The target is an FeS cluster biogenesis domain-containing protein from Bacillaceae: MKIEIRDAALEELSKIQFSNSEGIRILAEFVGTCSIATDIQLQIEEKQSDDEVITESGVNFFVPEKSLESLPSIIFLDFKPGFGYKISSAEETFGYNFKLKPRNVK

The starting binder is a nanobody (VHH) of 122 residues: EVQLVESGGGVVQPGRSLRLSCAASGFTISDYDMHWVRQAPGKGLEWIGNIDKNGRLFYNPSLKSLVTISRDDSTNTLYLQMNSLRAEDTAIYYCARDDDGFNFSRDDEGSWGKGTLVTVSS

Here is the predicted structure of the unmutated complex.
């Protein structure tokens, strides 16, 4: 799959200090009964051995196989102050106001 | 010429409900993703929610239980129903047009209303 990161989103992501093994995990799950819906969560995590790693503009994305099955081949990531992150495809908007969930602190 | 005009704002008591309207002209509201956004005094913009061109609703999770967005295509009007209003809901409320599902519109300043002030005060 491919992730198209717009300039505003890239600028916002560049503010994050990732460690060498960290990136953004994309968790996608089909959720719905009468309406088809995909629930997406973005979380800062370390790479897992079974992740598909997608590197775009210097940002690592970790996409589990189950998430790949729920997402189209191309997604778009944009950002606007006050609106948060927007995730969409050529066919539909998946949502607005996505936040990056922080890494777990131990 | 694209124009959005919000109305329905005013002074209301805490605990009351209020419905805001956004009258659109120069375009068909159901062809676009339409947003409600607010800005409290001295604060940044806060996204409330959206109705997309297919009628699908998206809400800010922190506000989801308090607000309902709807659209009347016959009057080309967007609505925001707000319930159980609190002092922190005092803000200028804007509607905004988003041109495409891929990205946020680059001309969002030209696709915004002037806002309607809601003051929640006892």
């Amino acid at each position: 799959m491919k992730i198209e990161i717009r300039d505003a989103a890239l600028e916002e992501l560049s503010k994050i200090q990732f460690s060498n093994s960290e990136g953004i995990r994309i968790l996608a799950e089909f959720v719905g009964t009468c309406s088809i819906a995909t629930d997406i969560q973005l979380q800062i995590e370390e790479k897992q051995s079974d992740d598909e790693v997608i590197t775009e503009s210097g940002v690592n994305f970790f996409v589990p196989e189950k998430s790949l099955e729920s997402l189209p081949s191309i997604i778009f990531l944009d950002f606007k102050p006050g609106f948060g992150y927007k995730i969409s495809s050529a066919e539909e908007t998946f949502g607005y106001n996505f936040k990056l969930k922080p890494r777990n602190v131990k | 010429e694209v124009q959005l005009v919000e109305s329905g704002g005013g002074v209301v008591q805490p605990g009351r409900s209020l419905r805001l309207s956004c009258a659109a002209s120069g375009f068909t509201i159901s062809d676009y993703d339409m947003h409600w956004v607010r800005q409290a005094p001295g604060k940044g913009l806060e996204w409330i929610g959206n109705i997309d061109k297919n009628g699908r609703l998206f809400y800010n999770p922190s506000l989801k239980s308090l607000v309902t967005i709807s659209r009347d295509d016959s009057t080309n009007t967007l609505y925001l129903q707000m319930n159980s209003l609190r002092a922190e809901d005092t803000a200028i409320y804007y509607c905004a047009r988003d041109d495409d599902g891929f990205n946020f519109s680059r001309d969002d300043e030209g696709s915004w209303g002037k806002g309607t002030l809601v003051t929640v005060s006892s």

The site lies mostly on the target's strands, where the aromatic residues F83 and Y96 sit among charged and polar neighbours, including D78, K80, K86, E92, T93 and N97. A loop contributes G82. The nanobody meets this surface with all three CDRs and with the framework residues V37, W47, N60 and W112. Numbering runs sequentially along each chain and follows no antibody scheme.

All structures and outcomes here are computed predictions, not measurements. Each variant is made from, and compared with, the best design so far, called the incumbent.

## Variant 1: N50W

N50W puts a bulky indole in CDR2, where the binder's N50 rests against target Y96. Relative to the incumbent, the change makes the predicted interaction far weaker. The variant cannot be placed reliably on the target, so its contacts are unknown, but tryptophan may be too large for the space beside Y96. N50 stays.

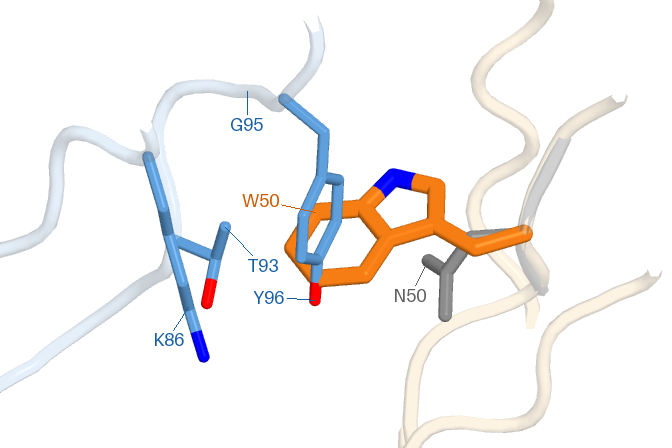
N50W laid onto the incumbent's pose, with the old side chain in gray, the new one in orange and target K86, T93, G95 and Y96 in blue. Dashes in these pictures mark polar contacts in a single prediction; the text follows the consensus of the predictions, so the two can differ.

## Variant 2: F58Y

The binder's F58, also in CDR2, lies against target G95 and Y96, and F58Y adds a hydroxyl to its ring. Introduced into the binder, the change compromises predicted affinity. No dependable pose emerges. One possibility is that the hydroxyl must shed water without finding a hydrogen-bond partner. F58 is kept.

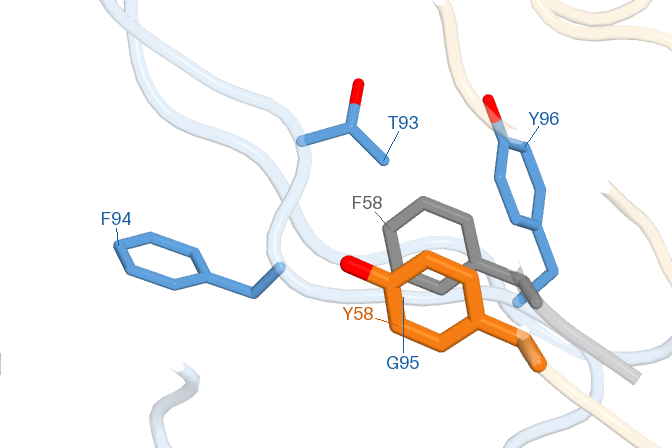
F58Y beside target T93, F94, G95 and Y96.

## Variant 3: F102S

F102S removes a CDR3 ring that contacts target F76, S89 and A90, at a residue whose backbone hydrogen-bonds to target S88. The prediction suggests that it may render the binder less potent than the incumbent. The binding geometry becomes uncertain, plausibly because serine offers little of the ring's nonpolar surface. F102 remains.

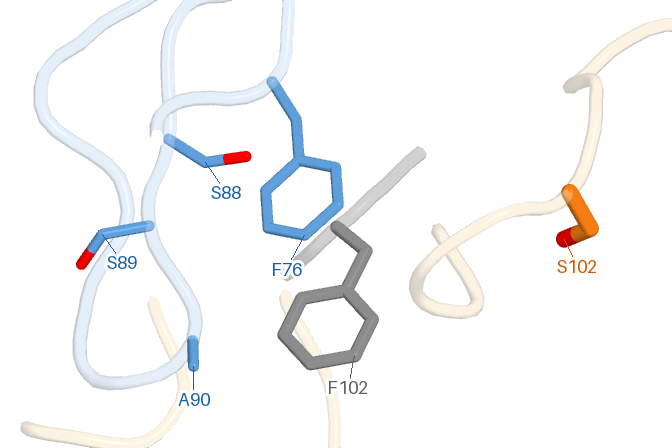
F102S laid onto the incumbent's pose, near target F76, S88, S89 and A90.

## Variant 4: G101D

G101D adds an acidic side chain in CDR3, where the glycine backbone hydrogen-bonds to target S88 and T93. Following the change, predicted binding is enhanced, and the variant becomes the incumbent.

In this model D101 gives up those bonds and only grazes target R6, D78 and K86, while the binder's neighbouring D100 gains a salt bridge to K86. Replacing a flexible glycine may favor a different loop arrangement, and the extra negative charge probably suits the basic R6 and K86.

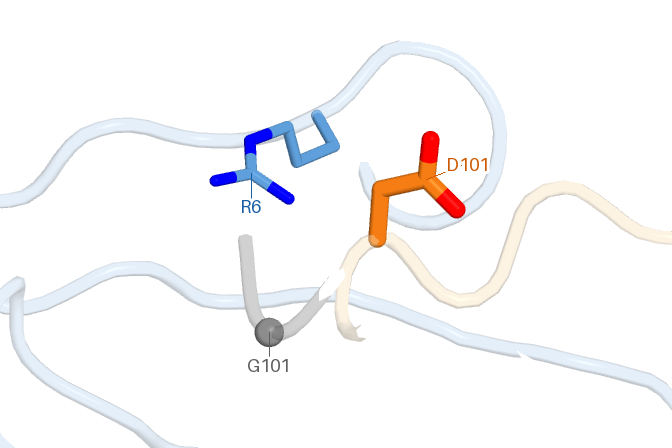
G101D near target R6, with the previous binder laid onto the new pose.

## Variant 5: F104W

In the new incumbent, CDR3 residue F104 leans on target K80 and F83 and makes a backbone hydrogen bond to K80. F104W enlarges its ring. Modelled engagement of the target wanes sharply. Tryptophan still touches both residues, but the backbone bond is gone, as is the bridge from binder D100 to target K86. The larger ring may push the loop out of position. F104 is retained.

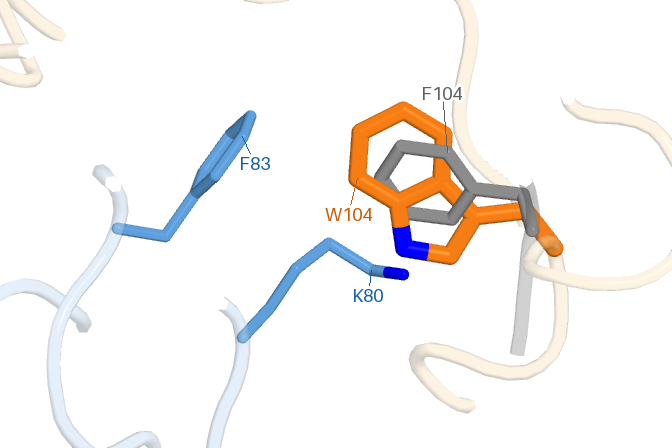
F104W beside target K80 and F83.

## Variant 6: F104Y

F104Y adds only a hydroxyl to the ring that meets target K80 and F83. Checked in silico, it looks like a downgrade, and it is set aside.

Y104 holds no steady contact and the pose shifts. Binder V37 and L45 reach target G82, and binder A96 reaches F83. Meanwhile binder N50 loses a hydrogen bond to target Y96, and binder F58 leaves T93 and G95. A polar ring tip seems to fit poorly here, with effects as far away as CDR2.

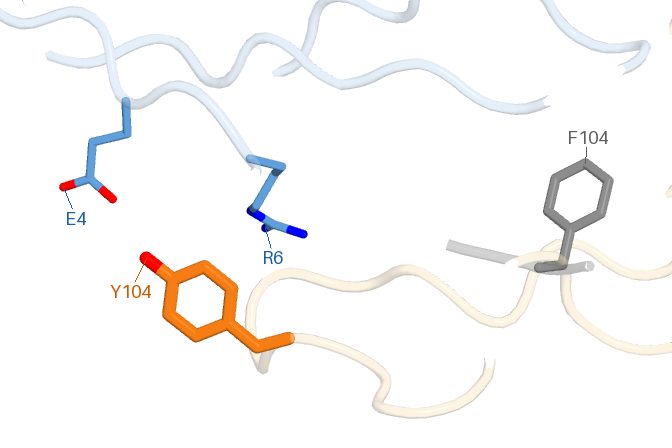
F104Y with target E4 and R6, the incumbent laid onto the new pose.

## Variant 7: D52E

D52E lengthens by one methylene a CDR2 side chain that has no consistent contact with the target. Relative to the incumbent, it makes the predicted interaction stronger, and it is carried forward with G101D.

E52 hydrogen-bonds to target T93 and Y96. Since the charge is unchanged, the likely advantage is reach. The gain comes despite the loss of two other links, the hydrogen bond from binder N60 to target N97 and the salt bridge from binder D100 to target K86.

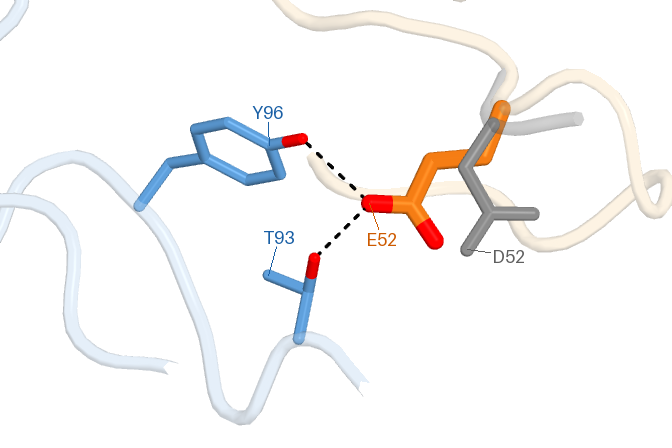
D52E beside target T93 and Y96.

## Variant 8: N50F

The binder's N50 now both touches target Y96 and hydrogen-bonds to it. N50F exchanges its amide for a phenyl ring. The change gives a predicted affinity that is severely compromised, and no trustworthy pose is found. Phenylalanine cannot supply the hydrogen bond and, like tryptophan, may crowd the tyrosine. The incumbent stands.

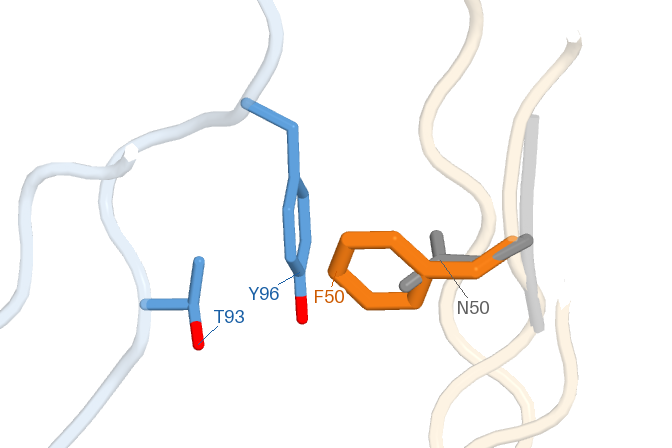
N50F laid onto the incumbent's pose, near target T93 and Y96.

## Variant 9: F104G

F104G strips away the CDR3 side chain that lies against target K80 and F83. The change is expected to render the binder less potent, and it is not kept.

G104 merely brushes target R6. In the shifted pose, binder L45 and W47 touch target G82 and binder A96 touches F83, but W47 loses its backbone hydrogen bond with G82. Binder P61 and F102 also part from target N97 and F83, respectively. The F104 ring probably helps to fix the nanobody's orientation.

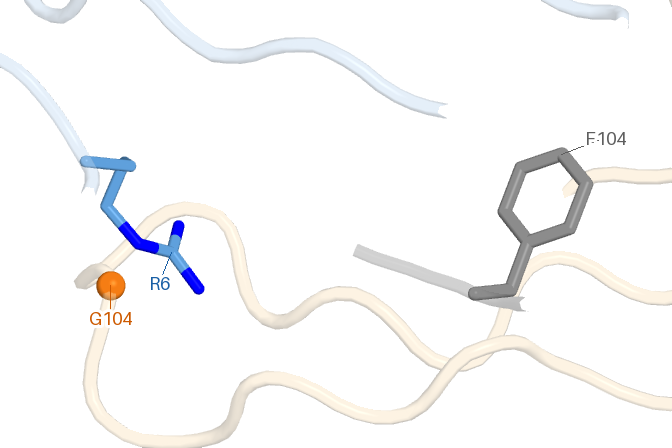
F104G near target R6, with the incumbent laid onto the new pose.

## Variant 10: N50L

N50L replaces the CDR2 amide bonded to target Y96 with a nonpolar group of similar size. Following the change, computed binding is greatly reduced. L50 still touches Y96 but cannot hydrogen-bond to it, while binder H35 loses contact with Y96 and binder F58 with target T93. Bulk alone therefore seems an incomplete explanation at this position, where polarity and shape probably matter too. N50 stays.

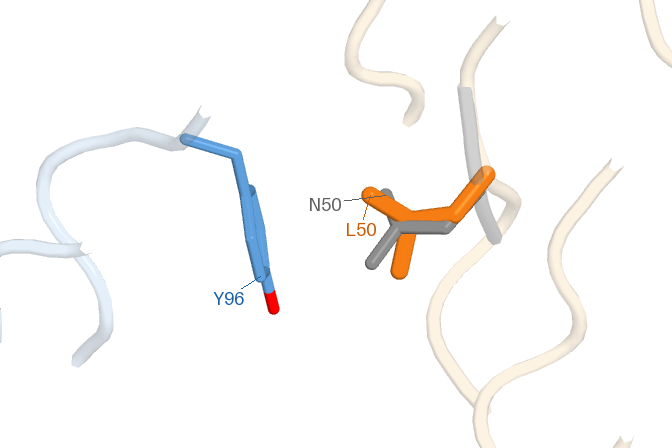
N50L beside target Y96.

## Variant 11: F58N

F58N puts a small amide in place of the CDR2 ring, which in this incumbent spans target T93, G95 and Y96. Predicted engagement falls steeply, and the variant has no well-defined placement. Because G95 lacks a side chain, it presumably leaves a flat patch of strand that a phenyl ring covers better than an amide can. F58 remains.

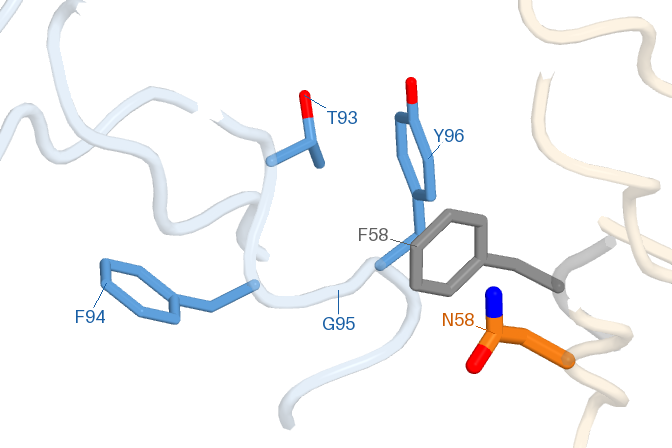
F58N beside target T93, F94, G95 and Y96.

## Variant 12: E52L

E52L substitutes a hydrocarbon for the CDR2 carboxylate that hydrogen-bonds to target T93 and Y96. In silico, it looks like a large downgrade. L52 touches Y96 but makes neither bond. New contacts from binder F58 to target F94 and from binder N60 to target N97 do not compensate. Taken with aspartate, this suggests that the position needs both reach and a hydrogen-bond acceptor. E52 is kept.

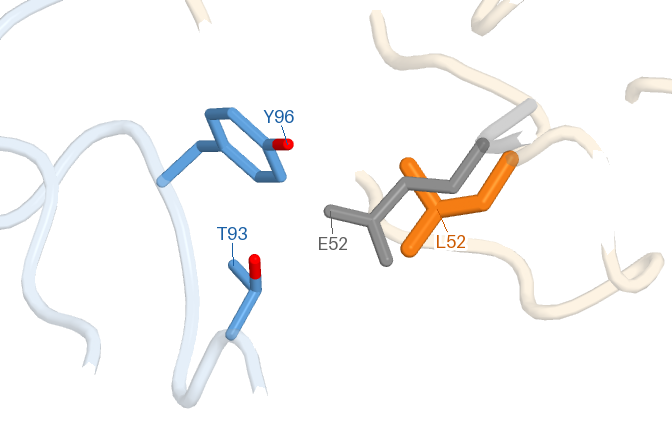
E52L beside target T93 and Y96.

## Variant 13: F104Y with E52 present

F104Y again adds a hydroxyl to the ring beside target K80 and F83, this time in a binder carrying E52. Relative to the incumbent, it makes the modelled interaction weaker, and F104 stays.

Y104 scarcely reaches K80. Binder D33 gains a hydrogen bond to target Y96, and binder V37 and L45 meet G82. However, binder W47 loses its backbone bond with G82, and binder P61 and F102 leave target N97 and F79, respectively. The penalty appears in both backgrounds, which points to the hydroxyl itself.

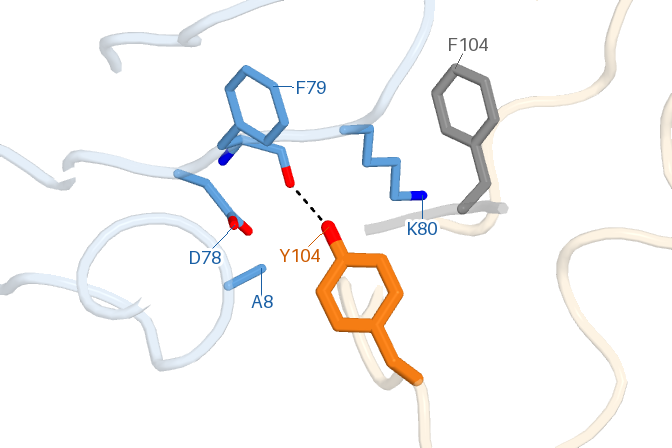
F104Y with target A8, D78, F79 and K80, the incumbent laid onto the new pose.

## Variant 14: H35I

The binder's H35, in CDR1, contacts both target F83 and Y96. H35I replaces its flat ring with a branched aliphatic chain. Introduced into the binder, the change lowers predicted affinity markedly, and it is dropped.

I35 retains only Y96, and the nanobody shifts. Binder L45 meets F83 and binder D98 forms salt bridges with target K80 and K86, but binder W47 loses its G82 bond and N97 contact, and binder N50 its bond to Y96. The new charge pairs apparently cannot replace the fit that histidine supports.

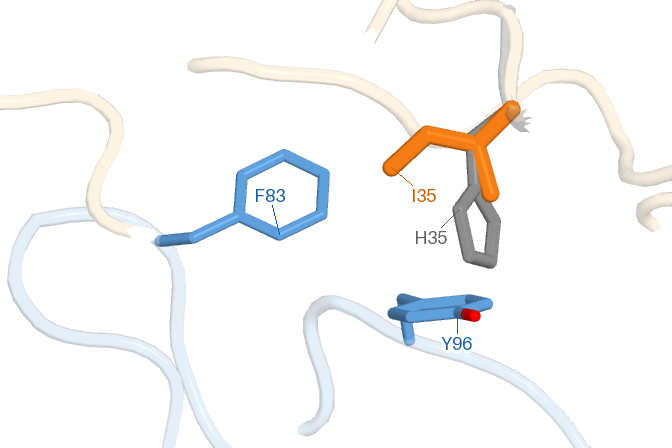
H35I beside target F83 and Y96, with the incumbent laid onto the new pose.

## Variant 15: F58V

F58V shortens the CDR2 side chain lying over target T93, G95 and Y96 while keeping it nonpolar. By prediction, it may render the binder far less potent than the incumbent. The pose is too uncertain to assign contacts. Hydrophobicity alone seems insufficient: valine and asparagine both cost a great deal, whereas tyrosine, which keeps the ring, costs less in the starting background. F58 is retained.

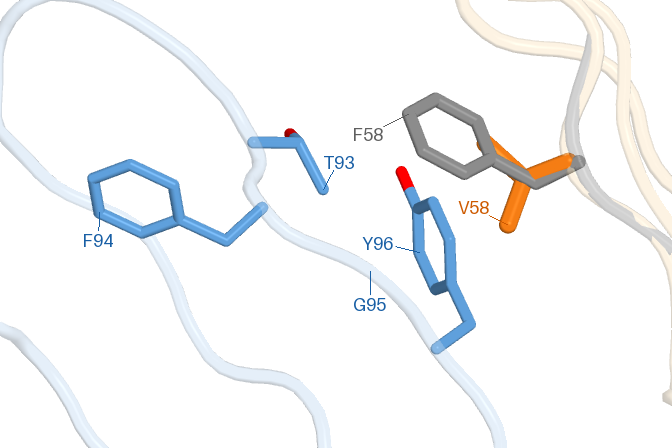
F58V laid onto the incumbent's pose, near target T93, F94, G95 and Y96.

## Variant 16: H35Y

H35Y places a larger aromatic group at the CDR1 position touching target F83 and Y96. Following the change, predicted binding is much reduced, so H35 stays. Y35 keeps both contacts and adds a hydrogen bond to Y96, and only the contact of binder P61 with target N97 is lost. These contacts do not explain so large a decline.

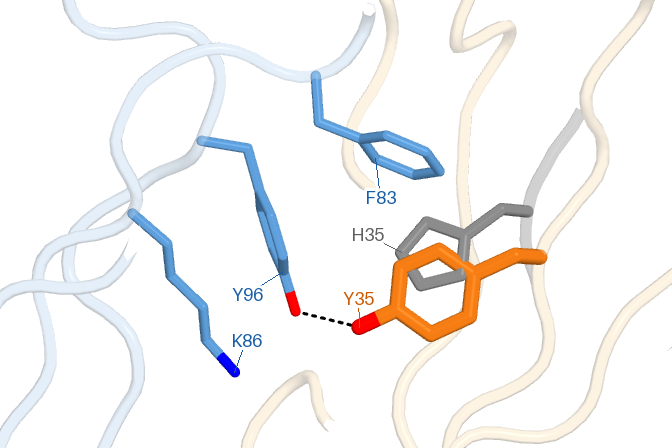
H35Y beside target F83, K86 and Y96.

## The resulting design

The best design overall is variant 7, which carries G101D/D52E: EVQLVESGGGVVQPGRSLRLSCAASGFTISDYDMHWVRQAPGKGLEWIGNIEKNGRLFYNPSLKSLVTISRDDSTNTLYLQMNSLRAEDTAIYYCARDDDDFNFSRDDEGSWGKGTLVTVSS

Its predicted binding is far better than that of the starting nanobody, although the interface is modelled with only moderate confidence. CDR3 sits differently from the start. Binder D101 now forms salt bridges with target R6 and K86, and binder F102 lies against D78, F79, K80, F83, K86 and Y96, the patch first occupied by binder F104.

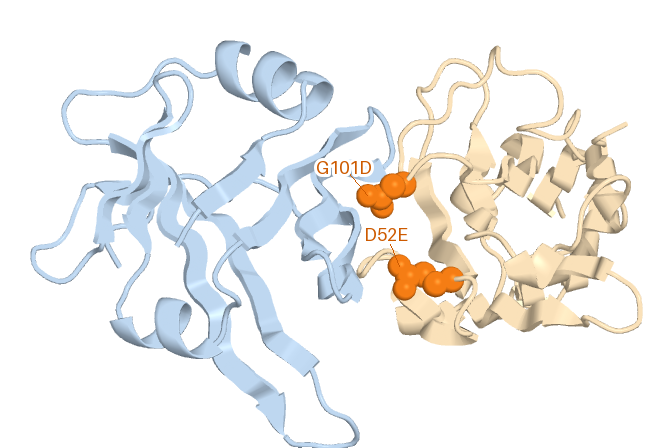
The whole complex, with the target in pale blue, the binder in pale orange and the side chains introduced by G101D/D52E as orange spheres.

## What this target wants from a binder

The predictions favor a close fit around target F83 and Y96. Binder H35, W47 and F102 touch both rings, V37 and W112 adjoin F83, and the W47 backbone bonds to target G82. Of the side chains compared, phenylalanine is preferred at binder positions 58, 102 and 104, although 102 is varied only in its starting arrangement. Histidine is preferred at 35.

The favored polar groups are matched in length and charge to their partners: a compact amide at binder position 50 for target Y96, the longer acid at 52 for T93 and Y96, and an aspartate at 101 near R6 and K86. Binder R56 adds a salt bridge to target E92, though its contribution, like that of the framework, is untested.

The predictions disfavor bulky or nonpolar replacements at 50, leucine at 52, isoleucine or tyrosine at 35, and removal of any of the three phenyl rings. They also disfavor a hydroxyl on the ring at 58 or 104, and a larger ring at 104. An added hydrogen bond or salt bridge is no assurance of better predicted binding, particularly when the fit around F83 and Y96 is disturbed.